# Minibinder edits against a Serratia DinI family protein

The target is a DinI family protein from an unclassified Serratia.

Target sequence: MRITLSIDTKNPAFPKDSLTIVQNELNRRVSKKLPGAEAVVKSSSISDLKCDDMKEAQQKIARALVEEMFEEADQWLVTDIWRH

Starting binder sequence: SSMREAIAYLQVVFLLRQVLLLQGRKLGLSEEEVQRRAEKLARALRDLDVRRAMMRAYAELMEEFGGVVDDAFLDEFARRVREIYDAWAERNQ

Predicted complex (target, then binder):
């Protein structure tokens, strides 16, 4: 089971350490909700979420997990500003 | 779509993080003072009207500045964020 999150980090709103910050948070959430799945965050010209070796139900969990992570960005980017 | 909107919010929150850190350095704020400001901002962001206002400000500035996020952009964004926060705080305090 593998989740690949691609983010277009050429957007100037993203600092150079943005991939590492997002990777750490995605790892934390995936380890809880989809134990045994590998999570990869990478830079790409197209932002996308790809699920490999996952059943339909697992893919729905993964997509919901990523949407929730982004919805809660103020929690892990602003409230925890000094933990990164 | 949901993904496009979610990424736009992520972009806005990364910018808010940068504004908090920059202002903390400019004003000589302690880590604790920056953290308190961050917590106040995070609380306001739970209000959907605040979130939408900050997203709109970001989109308008991106259009006005031709997609370039420079110091002038960040100064104007910080000013808009302060206005949105102050209006929210006045209505909710």
């Amino acid at each position: 089971m593998r989740i690949t999150l691609s983010i277009d980090t050429k957007n100037p709103a993203f600092p150079k350490d943005s991939l590492t910050i997002v990777q750490n948070e995605l790892n934390r959430r995936v380890s809880k909700k989809l134990p045994g799945a590998e999570a990869v965050v990478k830079s790409s010209s197209i932002s996308d979420l790809k699920c490999d070796d996952m059943k339909e139900a697992q893919q729905k969990i993964a997509r919901a997990l990523v949407e929730e992570m982004f919805e809660e960005a103020d929690q892990w980017l602003v409230t925890d500003i000094w933990r990164h | 779509s949901s993904m496009r909107e979610a990424i736009a919010y992520l972009q806005v929150v990364f910018l808010l993080r940068q504004v908090l850190l920059l202002q903390g350095r400019k004003l000589g704020l302690s880590e604790e003072e920056v953290q308190r400001r961050a917590e106040k901002l995070a609380r306001a962001l739970r209000d959907l009207d605040v979130r939408r206002a900050m997203m709109r400000a970001y989109a308008e500035l991106m259009e006005e500045f031709g997609g370039v996020v420079d110091d002038a952009f960040l100064d104007e964004f910080a000013r808009r964020v302060r206005e949105i926060y102050d209006a929210w705080a006045e209505r909710n305090q």

All structures and binding effects described here are computed, not measured.

## 1. Mutant A6Q

A6Q gives a predicted gain and becomes the working design. Binder position 6, in helix 1, lies against target Phe70 with either side chain, but the longer glutamine may cover more of the ring. Nearby, binder Met3 gains contact with target Ser47 and Asp48, and binder Ile7 with target Ile7.

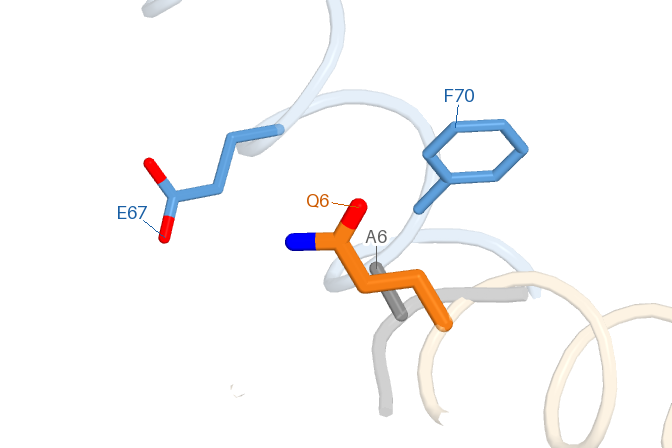
A6Q beside target Glu67 and Phe70, with the old side chain gray, the new one orange and target residues blue. Throughout, dashed lines are the polar contacts of just the one model drawn; the text counts only contacts that most of the models share.

## 2. Mutant I7V/Q11A

Predicted affinity increases with I7V/Q11A, and both edits are carried forward. In helix 1, the binder's Val7 keeps target Phe14 and Phe70 but loses target Ile7. Its Ala11 keeps target Asn11 and Phe14 but loses Ala13. Smaller side chains may let the helix settle more comfortably, though neither edit is tested alone.

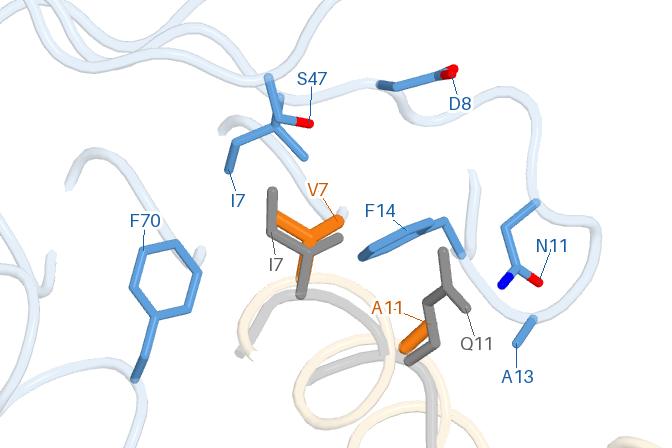
I7V/Q11A with target Ile7, Asn11, Ala13, Phe14 and Phe70.

## 3. Mutant S1V/A38V

S1V/A38V is disfavored by the calculation and is dropped. The binder's N-terminal residue gives up only a faint contact with target Glu67. In helix 2, Val38 touches target Ile81 as well as Val78, while binder Leu20 loses Ile81. The branched valine may crowd this patch, but the two edits cannot be separated.

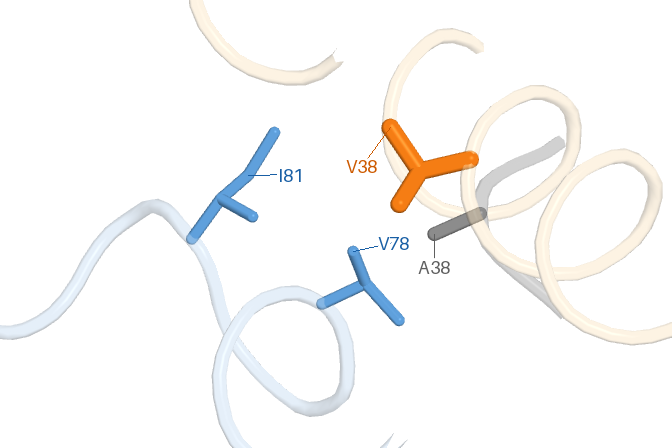
A38V with target Val78 and Ile81.

## 4. Mutant F65H

F65H leaves predicted affinity about the same, so the working design stands. Neither ring at this position in binder helix 3 makes lasting contact with the target, which probably explains why a more polar one is tolerated.

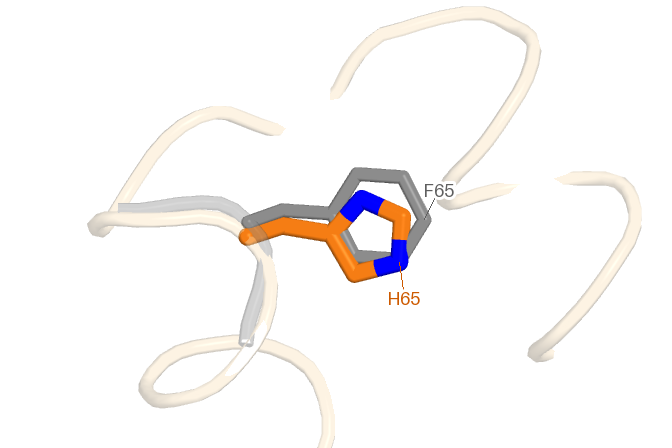
F65H, with no target residue close enough to be drawn.

## 5. Mutant Y9A

The calculation is indifferent to Y9A, which is not kept. Binder Tyr9, in helix 1, rests against target Ala73 and hydrogen-bonds to Asp74, whereas alanine does neither. Binder Arg51 also loses its salt bridge to target Glu71. These contacts may be dispensable, or offset by those binder Gln18 gains with target Ala13 and Pro15.

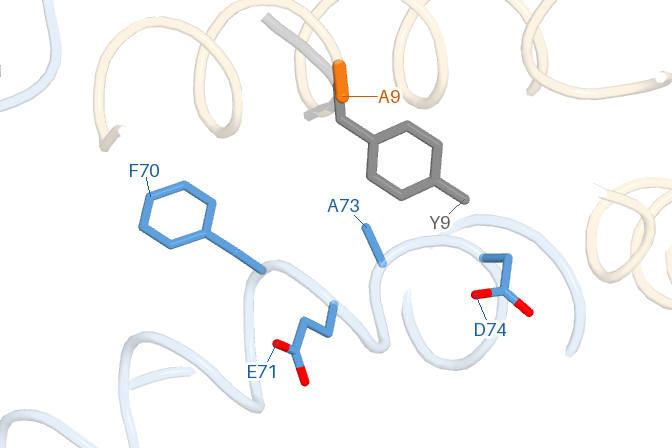
Y9A with target Phe70, Glu71, Ala73 and Asp74.

## 6. Mutant L22Y/E31R

L22Y/E31R is expected to help, and both edits enter the working design. Binder position 22, in helix 1, stays off the target. In helix 2, Arg31 lies against target Trp82 as the glutamate did and adds a backbone hydrogen bond to it, a bond the starting design also made with Glu31. Binder Arg46 gains a salt bridge to target Glu71, and binder Gln18 bonds to the backbone of target Ala13. Arginine may suit an aromatic ring and this acidic stretch of the target better than glutamate, but its share of the gain is unknown.

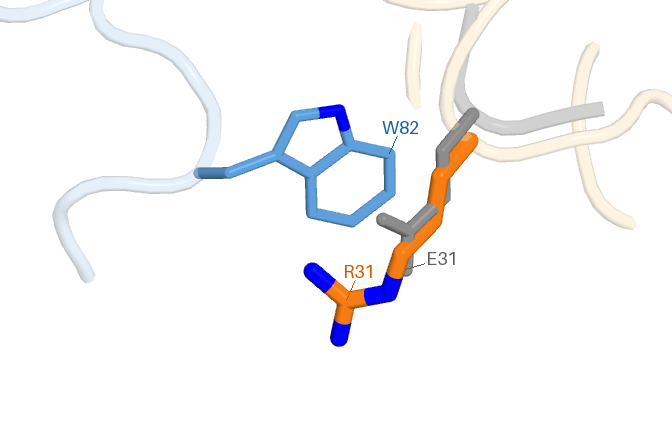
E31R with target Trp82.

## 7. Mutant A38H/G67Q

A38H/G67Q brings a predicted loss and is set aside. Binder His38 touches target Val78 and Ile81, as the working design's alanine does, while binder Arg17 loses target Leu77 and binder Leu20 loses Ile81. Loop position 67 of the binder only grazes target Pro12 either way. As with valine, extra bulk at 38 may displace its neighbors, although losing a flexible loop glycine could also matter.

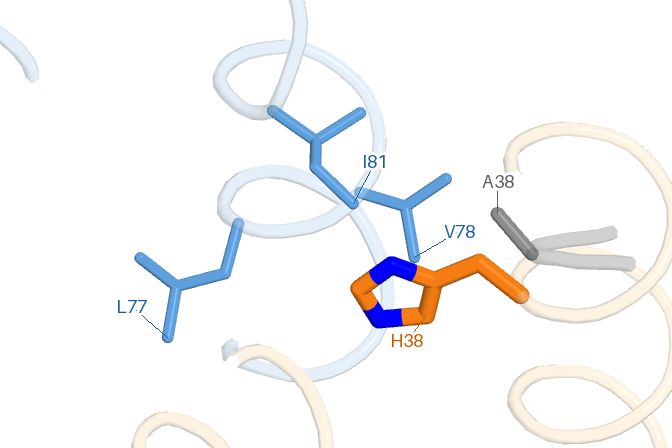
A38H with target Leu77, Val78 and Ile81.

## 8. Mutant L10N

With L10N, predicted affinity decreases sharply, and the leucine stays. Binder Leu10, in helix 1, nestles among target Phe14, Phe70 and Trp76, and asparagine retains only Phe70. A shorter, polar amide probably fills this aromatic pocket poorly and pays a price for leaving water. New hydrogen bonds from binder Arg17 to the backbone of target Leu77 and Ile81 do not compensate.

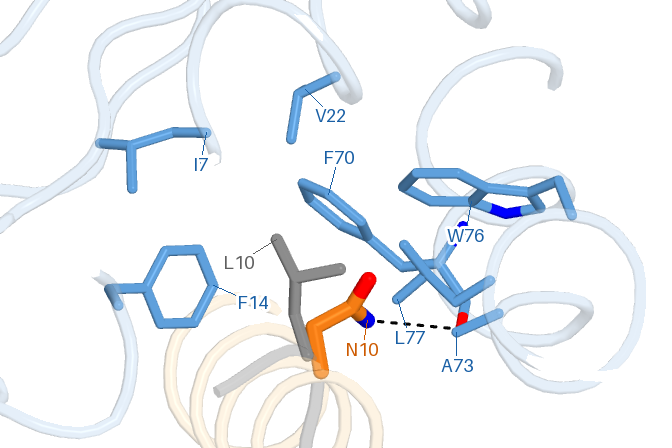
L10N with target Phe14, Phe70, Trp76 and neighboring residues.

## 9. Mutant L41I

L41I makes no clear predicted difference and is not adopted. Binder Leu41, in helix 2, touches target Val78, a contact that isoleucine loses. Binder Arg46 also loses its salt bridge to target Glu71. Neither interaction seems essential.

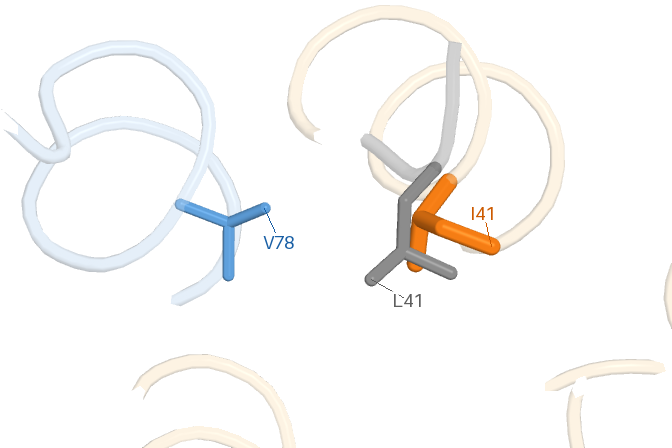
L41I with target Val78.

## 10. Mutant L10I/F14H

L10I/F14H is expected to hurt, so the working design is unchanged. Binder Ile10 keeps target Phe14 and Phe70 but trades Trp76 for Ala73. A turn along helix 1, binder Phe14 spans target Phe14, Pro15, Ser18, Ile21, Val22 and Leu77; histidine loses Pro15 and Val22. Both leucine's shape and phenylalanine's larger nonpolar ring plausibly fit this greasy surface better, though the loss cannot be assigned to either edit.

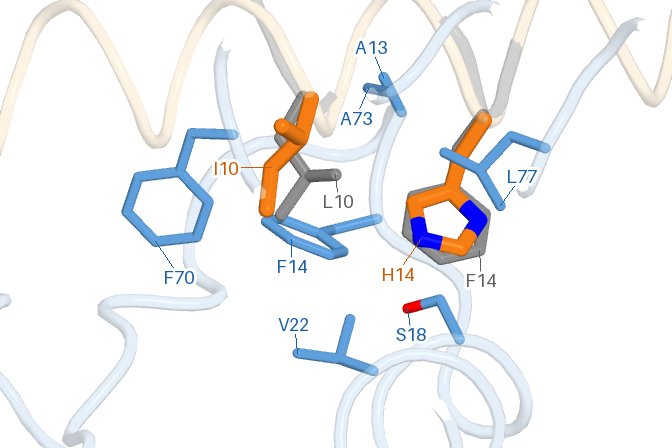
L10I/F14H with target Phe14, Ser18, Val22, Phe70, Ala73 and Leu77.

## 11. Mutant E39V

Predicted affinity holds roughly steady with E39V, and the edit is left out. Binder position 39, in helix 2, only brushes target Thr79, whether charged or nonpolar. Binder Ala42 picks up a contact with Thr79, to no evident benefit.

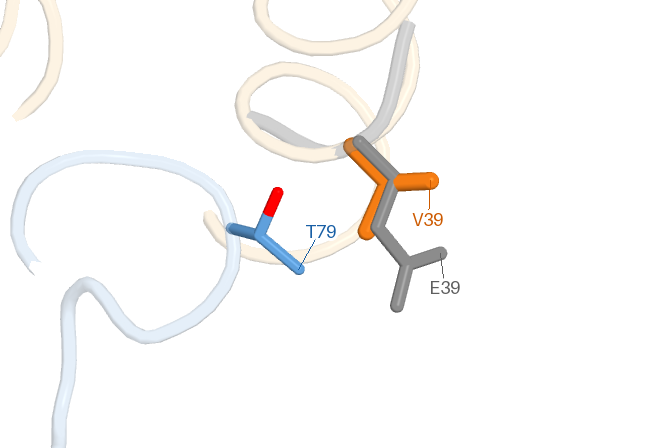
E39V with target Thr79.

## 12. Mutant A11F

The calculation disfavors A11F, and alanine is retained. Binder Phe11 keeps target Asn11 and Phe14 and reaches target Ile7. However, binder Val7 loses its contacts with target Ile7 and Phe14, and binder Gln18 loses its bond to target Ala13. The ring appears to displace existing contacts, which fits the earlier gain when positions 7 and 11 shrank together.

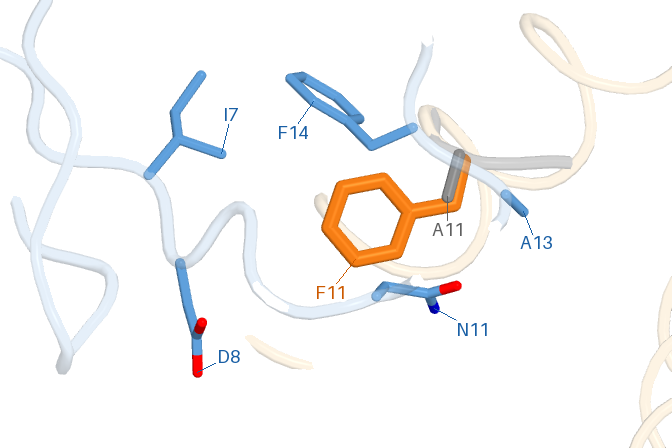
A11F with target Ile7, Asp8, Asn11, Ala13 and Phe14.

## 13. Mutant L15I

L15I is about neutral in the calculation and is not carried forward. In binder helix 1, isoleucine makes firmer contact with target Ala13 than leucine does. Alanine offers little surface to bury, which may be why this adds nothing noticeable.

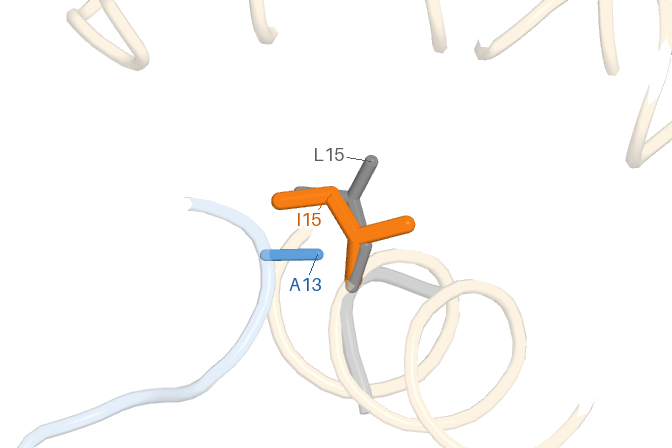
L15I with target Ala13.

## 14. Mutant Q18N

Q18N yields neither a predicted gain nor a loss, and the working design keeps glutamine. Binder Gln18, in helix 1, hydrogen-bonds to the backbone of target Ala13 and leans on Pro15. The shorter asparagine reaches neither, suggesting that these contacts contribute little.

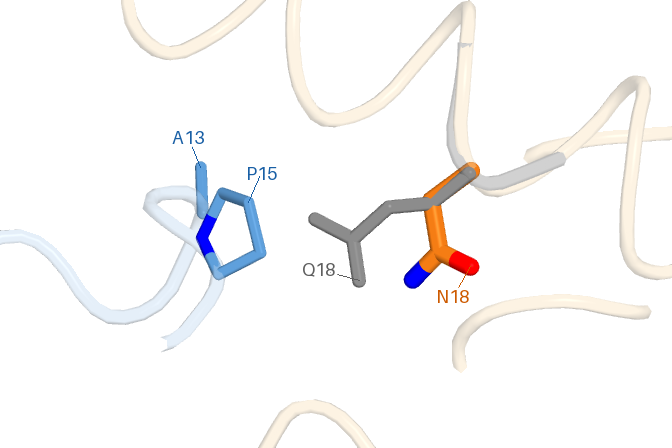
Q18N with target Ala13 and Pro15.

## 15. Mutant L15F/Q35F

Predicted affinity decreases with L15F/Q35F, and neither edit is kept. Binder Phe15 moves into closer contact with target Ala13. In helix 2, Phe35 touches target Thr79 and Trp82 but cannot replace glutamine's hydrogen bond to the Thr79 backbone. The binder also loses its Arg31 backbone bond to Trp82, its Gln18 bond to Ala13 and its Arg17 contact with target Leu77. Lost hydrogen bonding or crowding by either ring could be responsible.

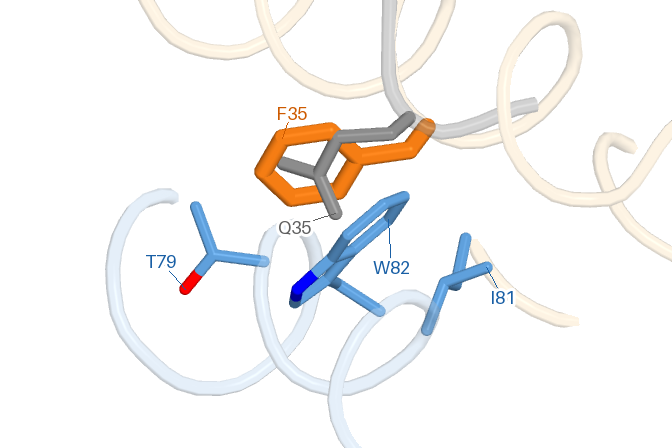
Q35F with target Thr79, Ile81 and Trp82.

## 16. Mutant Y9F/R51Y

Y9F/R51Y produces a predicted loss and is discarded. Binder Phe9 sits more firmly against target Ala73 and Asp74 than the tyrosine now does. In helix 3, Tyr51 leaves the target, giving up arginine's salt bridges to Glu71 and Asp74. Since position 9 tolerated alanine earlier, the lost charge pairing is the likelier cause, though R51Y is not tested alone.

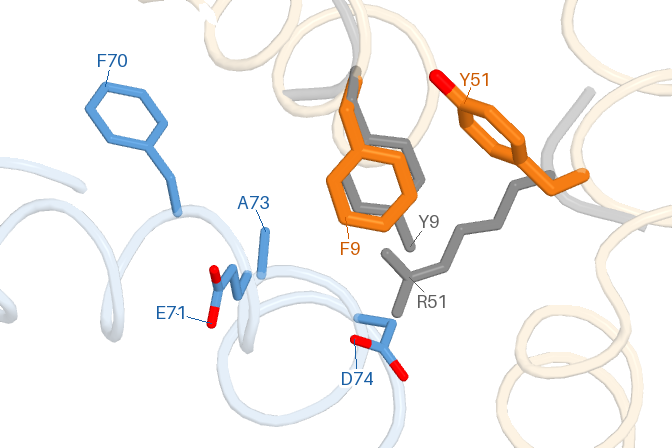
Y9F/R51Y with target Phe70, Glu71, Ala73 and Asp74.

## 17. Mutant R17H/R31N

R17H/R31N is expected to hurt and is not adopted. In binder helix 1, His17 keeps target Ile81 and hydrogen-bonds to its backbone, but loses Leu77. Binder Asn31 still touches target Trp82, without the backbone bond. Binder Ala38 and Leu41 also lose target Ile81 and Val78, respectively. The long arginines may help seat this part of the target, but their separate roles are unresolved.

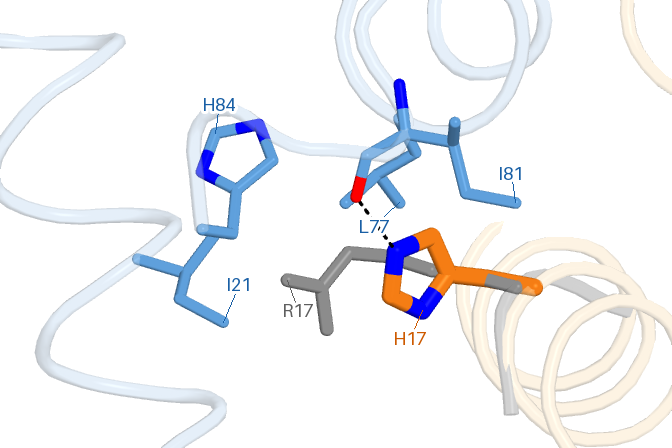
R17H with target Ile21, Leu77, Ile81 and His84.

## The final design and what the target favors

The best design is the working design from mutant 6, carrying A6Q/I7V/Q11A/L22Y/E31R. It shows a large predicted gain over the start, and its interface is modelled with confidence.

Final binder sequence: SSMREQVAYLAVVFLLRQVLLYQGRKLGLSREEVQRRAEKLARALRDLDVRRAMMRAYAELMEEFGGVVDDAFLDEFARRVREIYDAWAERNQ

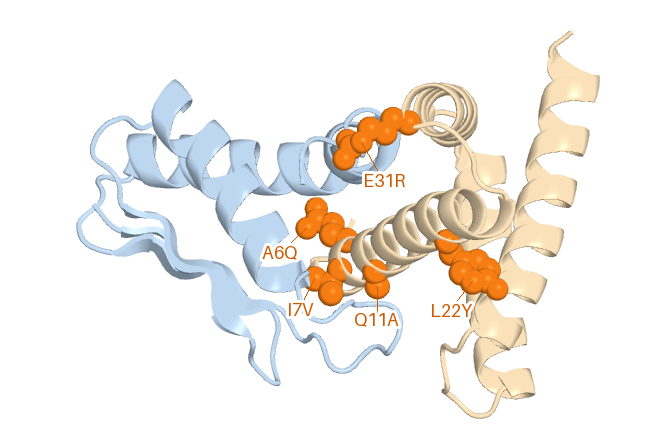
The final complex, with the target pale blue, the binder pale orange and side chains that differ from the start as orange spheres.

The predictions favor a nonpolar center on binder helix 1. The strongest evidence is for Leu10 among target Phe14, Phe70 and Trp76. Binder Phe14 extends this center toward target Ile21, Val22 and Leu77. Beside it, the calculation prefers Gln6 against target Phe70 and the compact pair Val7 and Ala11 near target Phe14.

Along target Leu77 to Trp82, the favored design has a long Arg17, nonpolar Leu20 and Leu21, a small Ala38, and Arg31 and Gln35 making backbone hydrogen bonds. Target Glu71 and Asp74 appear to favor positive charge, supplied by binder Arg46 and Arg51. Support for these choices comes from paired edits or modelled contacts alone, so it is less certain.

The predictions argue against a polar residue at binder position 10 and a large ring at 11. More tentatively, they disfavor bulk at 38, histidine at 14, phenylalanine at 35 and replacing Arg17, Arg31 or Arg51. The single edits tried at binder positions 9, 15, 18, 39, 41 and 65 change predicted affinity little, even where a contact is gained or lost.